A proline juts from a loop of dihydroneopterin aldolase, the target here, offering a small nonpolar ring for a binder to close around. Near it lie a phenylalanine and several charged side chains. The binder is a helical miniprotein of 68 residues. Every structure and outcome below is computed, and none is measured.

Target sequence: MADLIIRLEELEITMFLGIHDFERARMQRVLVSAEITVTGTDWQAGRFFDYDRVAEFIRSFNGSRIDTQEELVSRIHAFVHGLDGVAHAAISSKKPDVYPDAKAVGVVLRG

Starting binder: GPITPDEAERVQRFADHPDRFDFALQRPNGPDTAIRFLLRLRRAGARGRAAEQVEFLLRYAREAKAAQ

In silico complex, binder last:
Amino acid sequence: MADLIIRLEELEITMFLGIHDFERARMQRVLVSAEITVTGTDWQAGRFFDYDRVAEFIRSFNGSRIDTQEELVSRIHAFVHGLDGVAHAAISSKKPDVYPDAKAVGVVLRG
Amino acid sequence: GPITPDEAERVQRFADHPDRFDFALQRPNGPDTAIRFLLRLRRAGARGRAAEQVEFLLRYAREAKAAQ
Repeated sequence: MADLIIRLEELEITMFLGIHDFERARMQRVLVSAEITVTGTDWQAGRFFDYDRVAEFIRSFNGSRIDTQEELVSRIHAFVHGLDGVAHAAISSKKPDVYPDAKAVGVVLRG
Repeated sequence: GPITPDEAERVQRFADHPDRFDFALQRPNGPDTAIRFLLRLRRAGARGRAAEQVEFLLRYAREAKAAQ
């Protein structure tokens, strides 16, 4: 049985993320991505991974306050691993509005 | 080297959303970093709309630096 990888690419949320005073005072865009390896799926038999649950959990951070990208991705990673059939997850976040001379600064947690 | 499509898109996005550019300028050395980047894009031969956006953002960043 082949493994499936579910990809959620750059879901945008707006939140307070960072330890600088201006980051604590203003929300910024945060782009969250996930690559989730699911084992034992029987998609031909109608057993699908419910990625809506992942998207809803990520969206729940809208308007919230977290100090670091490391903490954000850790919480999402833990939530994803609490779902049935998850063998591996790579969760990333990106701050696209940090440096004009860079596409983004981000963190990836794999495991 | 020449201006990349990603750099052109990023310049357009900041020019369309100056509040996002303001946020970026608040980083340590933010205005200087932005000015250096934008001057590089000017030297790389930004044209048309991209050149106008580069000039707008340059003026914006220089005003922010002067206000420090």

Each mutant is built from, and compared with, the working design, meaning the best binder so far.

## Mutant 1: Ala24

Asparagine goes in place of the binder's Ala24, which rests against the target's Pro100 from helix 2. Provided this replacement is present, the binder's predicted hold loosens. No reliable complex emerges; a larger, polar group probably fits poorly beside the ring.

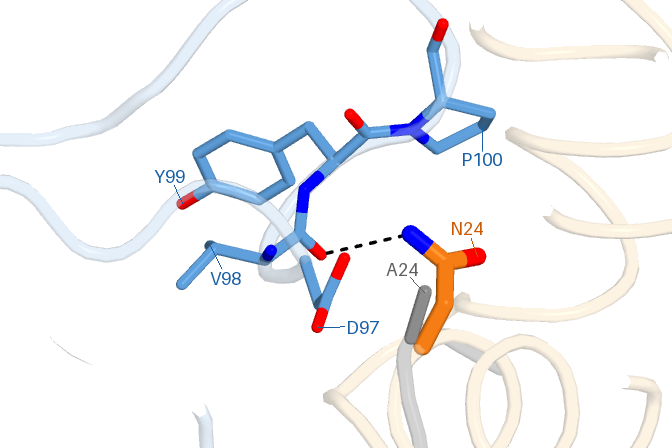
Asparagine in place of Ala24 near target Asp97 to Pro100, with the old side chain gray, the new one orange and target residues blue. Only one of the repeated predictions is pictured each time, with dashes for its possible hydrogen bonds; the description keeps to bonds found in a majority of the models.

## Mutant 2: Asp6 and Asp19

Phenylalanine goes in place of Asp6, which grazes the target's Lys103, and glutamine in place of Asp19, whose backbone hydrogen-bonds to the target's Arg26. Predicted binding, given both, drops. The binder's placement becomes uncertain. Each replacement removes an acid near a basic residue, but their effects cannot be separated.

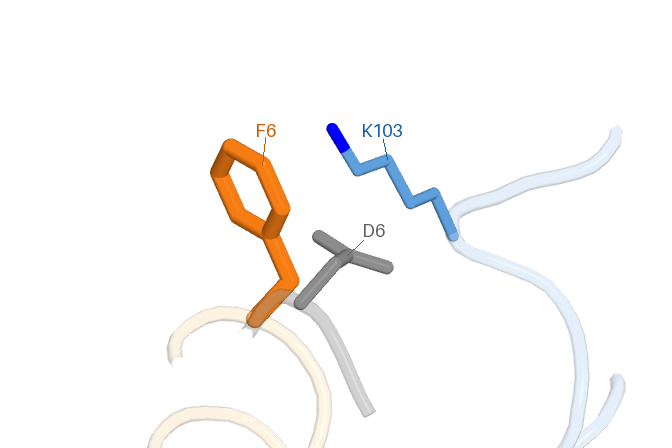
Phenylalanine in place of Asp6, with target Lys103.

## Mutant 3: Phe14 and Phe23

Methionine replaces Phe14, which leans on the target's Pro100, and asparagine replaces Phe23, which lies against target Phe22, Glu23, Arg26 and Gln28. This mutant should bind less avidly than the working design. It has no dependable pose. Losing Phe23's broad contact is a plausible cause, though untested alone here.

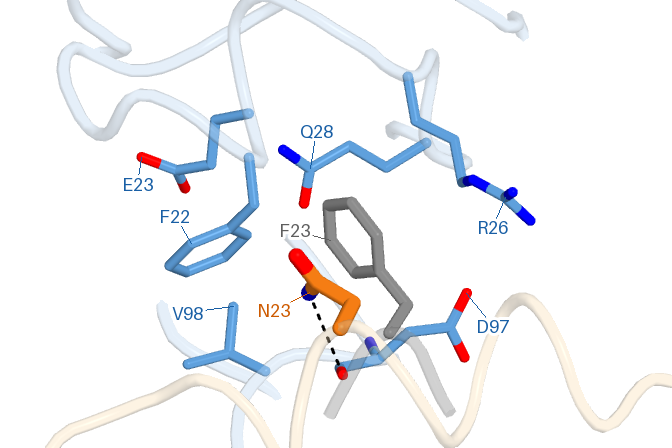
Asparagine in place of Phe23, with target Phe22, Glu23, Arg26 and Gln28.

## Mutant 4: Phe37

Glutamine goes in place of Phe37, which covers target Pro100 and Asp101 from helix 3. The predicted hold stays about the same. Gln37 keeps only Asp101, while the binder's Thr33 now meets both residues, perhaps compensating. Phe37 stays for now.

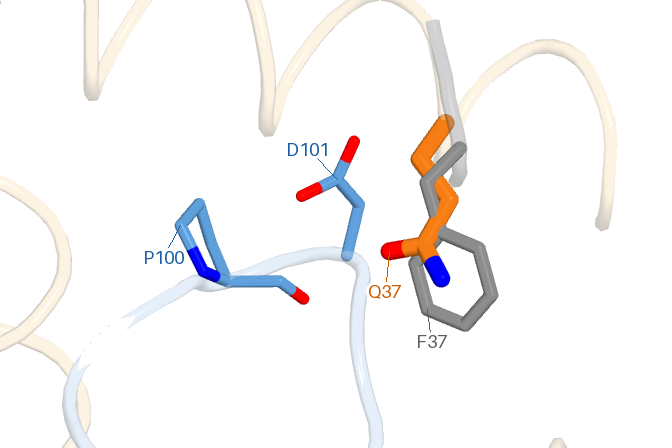
Glutamine in place of Phe37, with target Pro100 and Asp101.

## Mutant 5: Ala34

Valine goes in place of Ala34, another neighbor of the target's Pro100. Modelled binding, given valine, drops. No convincing complex forms, suggesting too little room for a branched side chain.

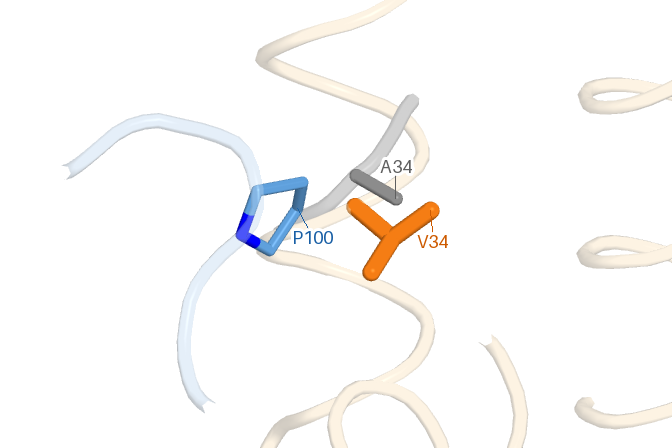
Valine in place of Ala34, with target Pro100.

## Mutant 6: Phe21

Histidine replaces Phe21, which also touches the target's Pro100. The binder should now bind less avidly. Its position is unresolved; the smaller, more polar ring may support the proline, or the binder's own core, less well.

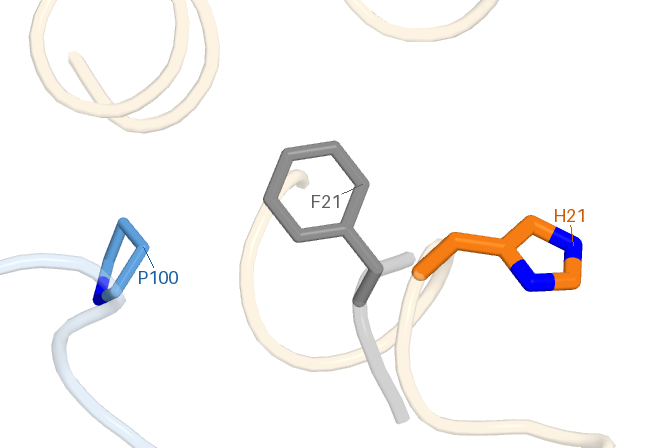
Histidine in place of Phe21, with target Pro100.

## Mutant 7: Arg20

Aspartate goes in place of Arg20, which touches target Asp97 and Arg29, the latter also positively charged. Provided aspartate is present, the predicted hold tightens. Asp20 forms a salt bridge with the target's Arg26. Trading repulsion for attraction apparently outweighs having Asp97 close by. Asp20 joins the working design.

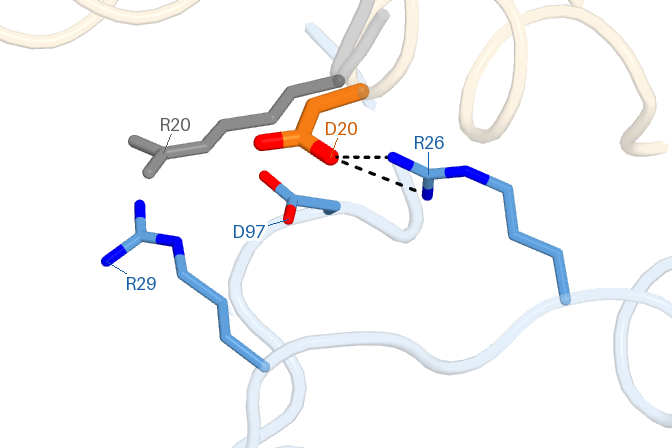
Aspartate in place of Arg20, with target Arg26, Arg29 and Asp97.

## Mutant 8: Phe14

Lysine goes in place of Phe14, on helix 1 beside the target's Pro100. Computed binding stays roughly level. Lys14 only brushes the proline, but the binder's Arg27 gains a hydrogen bond to the target's Val98 backbone. The phenyl contact seems dispensable, though lysine is not adopted.

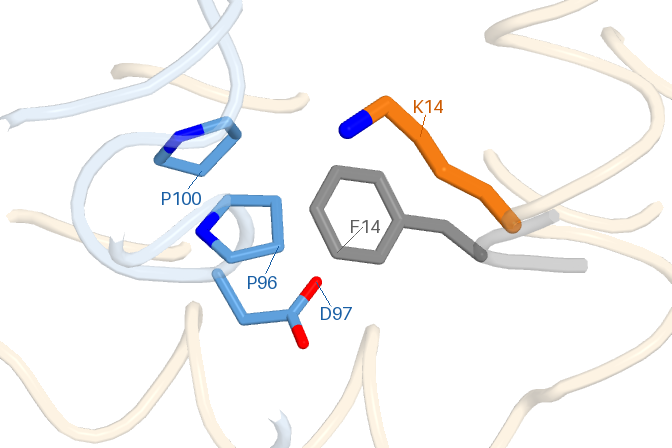
Lysine in place of Phe14, with target Pro96, Asp97 and Pro100.

## Mutant 9: Gln26

Serine replaces the binder's Gln26, which rests on the target's Phe22. This mutant should bind about as avidly as the working design. Ser26 hardly reaches the ring, while the binder's Phe23 gains target Asp97 and Val98, possibly offsetting the loss. Gln26 remains.

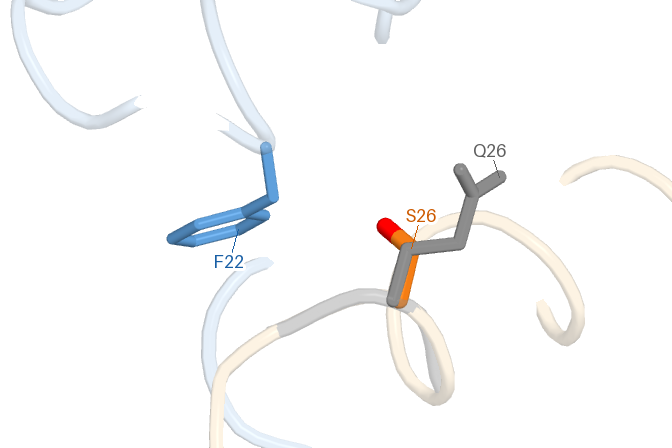
Serine in place of Gln26 near target Phe22, with the old binder laid onto the new pose.

## Mutant 10: Gln26 and Arg27

Serine again replaces Gln26, now with alanine in place of Arg27. That loop arginine touches target Phe22, Val98 and Tyr99, hydrogen-bonds to His20 and pairs with Glu23, but sits near Lys95. The predicted hold is little changed. Ala27 retains only Phe22, so arginine's many contacts seem to bring little net gain. Neither replacement is kept.

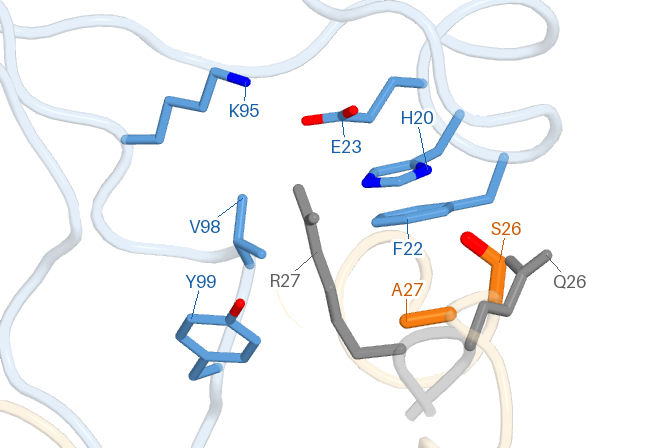
Alanine in place of Arg27 and serine in place of Gln26, with target His20, Phe22, Glu23, Lys95, Val98 and Tyr99.

## Mutant 11: Phe14 and Arg27

Valine replaces Phe14, beside the target's Pro100, and histidine replaces Arg27, beside its Phe22 and Tyr99. Predicted binding, given the pair, drops sharply. No trustworthy pose remains. Both positions have tolerated other replacements, so the lost contacts alone do not explain this.

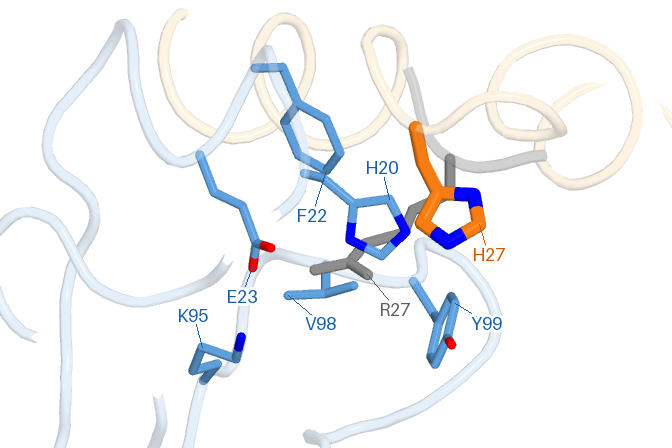
Histidine in place of Arg27, with target His20, Phe22, Glu23, Val98 and Tyr99.

## Mutant 12: Arg10 and Arg47

Lysine goes in place of Arg10, which hydrogen-bonds to the target's Pro100 backbone and touches Ala102 and Lys103. Serine replaces Arg47, a loop residue without lasting target contact. This mutant should bind more avidly. Lys10 hydrogen-bonds to the backbone of target Pro96, Tyr99 and Ala102, while Ser47 stays clear. The compact ammonium group probably suits this cluster of carbonyls, although lysine is not tested alone. Both are carried forward.

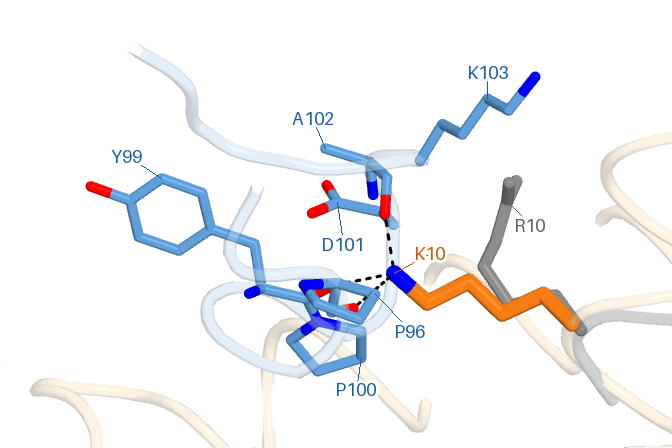
Lysine in place of Arg10, with target Pro96, Tyr99, Pro100 and Ala102.

## Mutant 13: Lys10 and Ala24

Tryptophan replaces Lys10, bonded to the target loop's backbone, and phenylalanine replaces Ala24, against the target's Pro100. With both present, the predicted hold loosens greatly. The binder cannot be placed reliably. Lost hydrogen bonds, crowding at the proline, or both could be responsible.

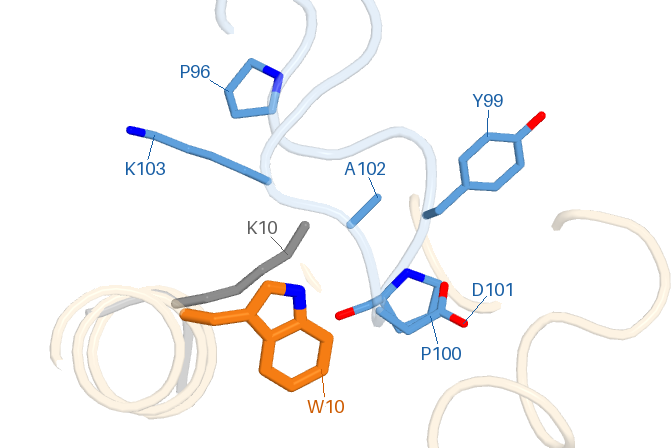
Tryptophan in place of Lys10 near target Pro96 and Tyr99 to Lys103, with the mutant laid onto the earlier design's pose.

## Mutant 14: Gly30

Phenylalanine goes in place of Gly30, on helix 3 just within reach of the target's Pro100. Computed binding drops steeply. No credible complex results, probably because the ring takes space the target loop needs.

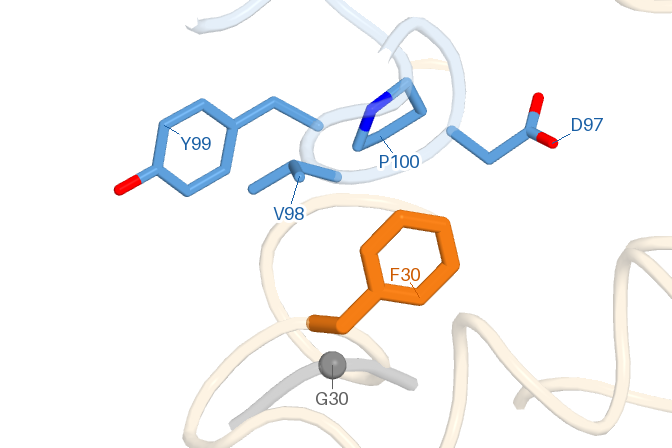
Phenylalanine in place of Gly30, with target Asp97 to Pro100.

## Mutant 15: Ala50

Leucine replaces Ala50, on helix 4 away from the interface. The binder should bind about as avidly as before. Leucine makes no lasting target contact either, and is not retained.

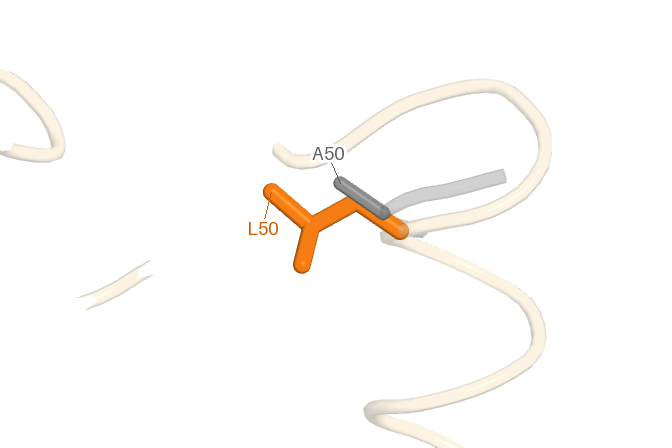
Leucine in place of Ala50, with no target residue near enough to draw.

## Mutant 16: Phe14

Tyrosine goes in place of Phe14, still against the target's Pro100. Provided tyrosine is present, the modelled hold tightens. Tyr14 gives up the proline and hydrogen-bonds to the target's Asp97, which the binder's Ala24 now touches too. The added hydroxyl likely supplies the gain, and Tyr14 is kept.

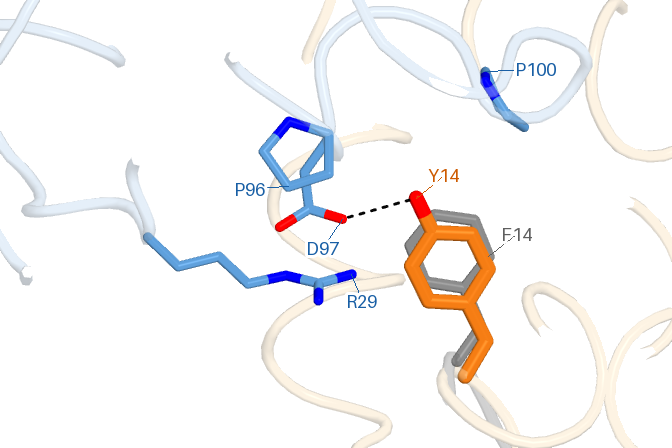
Tyrosine in place of Phe14, with target Arg29, Pro96, Asp97 and Pro100.

## Mutant 17: Asp22 and Phe37

Phenylalanine replaces the binder's Asp22, salt-bridged to the target's Arg26, and tryptophan replaces Phe37, over target Pro100 and Asp101. Predicted binding, given both, drops. Trp37 keeps those neighbors, but the new phenylalanine scarcely meets Arg26, and the binder's Asp6 loses its salt bridge to target Lys103. The missing charge pairs may be the cause, though tryptophan's bulk could contribute. Neither is kept.

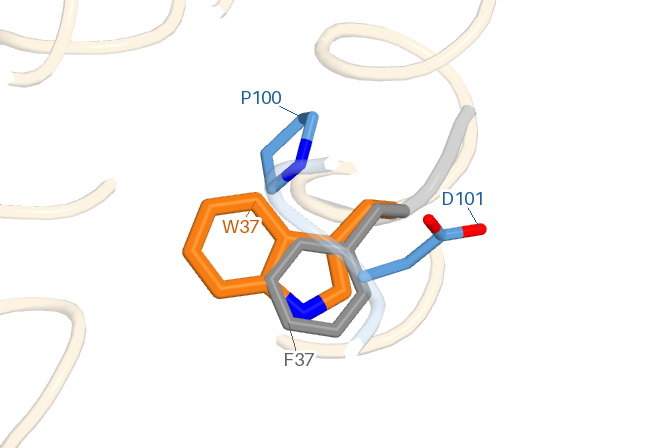
Tryptophan in place of Phe37, with target Pro100 and Asp101.

## Mutant 18: Gln26 and Phe37

Glycine goes in place of Gln26, against the target's Phe22, and histidine in place of Phe37, over its Pro100 and Asp101. This mutant should bind more avidly than the working design. Gly26 only skims Phe22 and His37 touches just Asp101, but the binder's Phe23 extends to target Met27 and Asp97. Smaller side chains may let the binder settle differently, though neither replacement can be credited alone. Both are adopted.

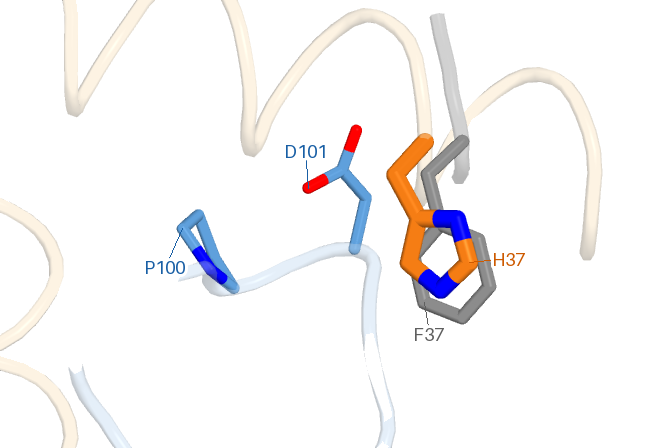
Histidine in place of Phe37, with target Pro100 and Asp101.

## Mutant 19: Phe23

Leucine replaces Phe23, now nestled among target Phe22, Glu23, Arg26, Met27, Gln28, Asp97 and Val98. With leucine present, the predicted hold loosens greatly. Leu23 reaches only Arg26, Gln28 and Asp97, and the binder's Ala24 slips off the target's Pro100. Hydrophobicity alone seems insufficient without the broad, flat ring.

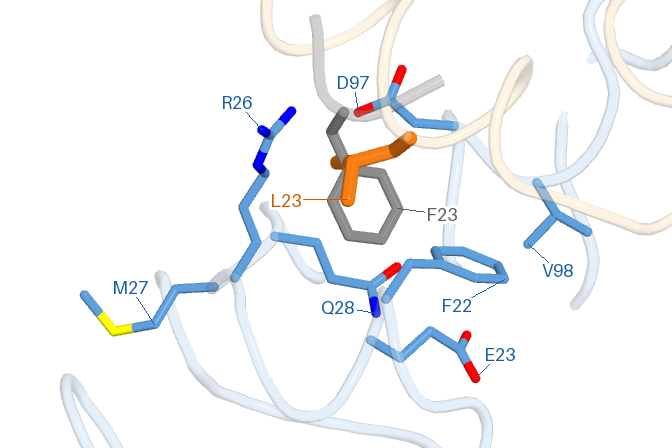
Leucine in place of Phe23, with target Phe22, Glu23, Arg26, Met27, Gln28, Asp97 and Val98.

## What the target wants

The best design is mutant 18, carrying Lys10, Tyr14, Asp20, Gly26, His37 and Ser47. It is predicted to bind far better than the starting binder, with a confidently modelled interface.

Final binder: GPITPDEAEKVQRYADHPDDFDFALGRPNGPDTAIRHLLRLRRAGASGRAAEQVEFLLRYAREAKAAQ

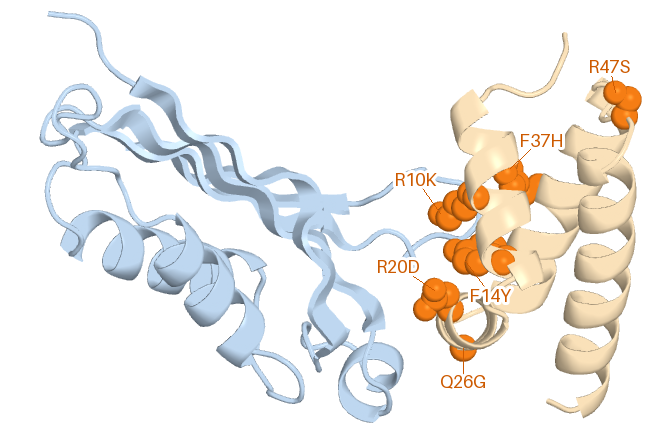
The final complex, with the target pale blue, the binder pale orange and side chains that differ from the start as orange spheres.

The predictions favor phenylalanine at binder position 23, spanning the surface from the target's Phe22 to its Val98. Around the target's Pro100 they favor small residues, Ala24, Gly30 and Ala34, along with Phe21 over histidine. Polar groups do best with matching partners: Lys10 for the target loop's backbone, Tyr14 for its Asp97, and Asp20 and Asp22 for its Arg29 and Arg26. Asp6 likewise pairs with the target's Lys103, though the evidence for positions 6, 10 and 22 comes from paired replacements.

Binder positions 26 and 37 accept smaller side chains, and position 27 tolerates alanine alongside Ser26. The predictions argue against added bulk at the residues hugging the proline, a positive charge at position 20, and giving up the aromatic ring at position 23.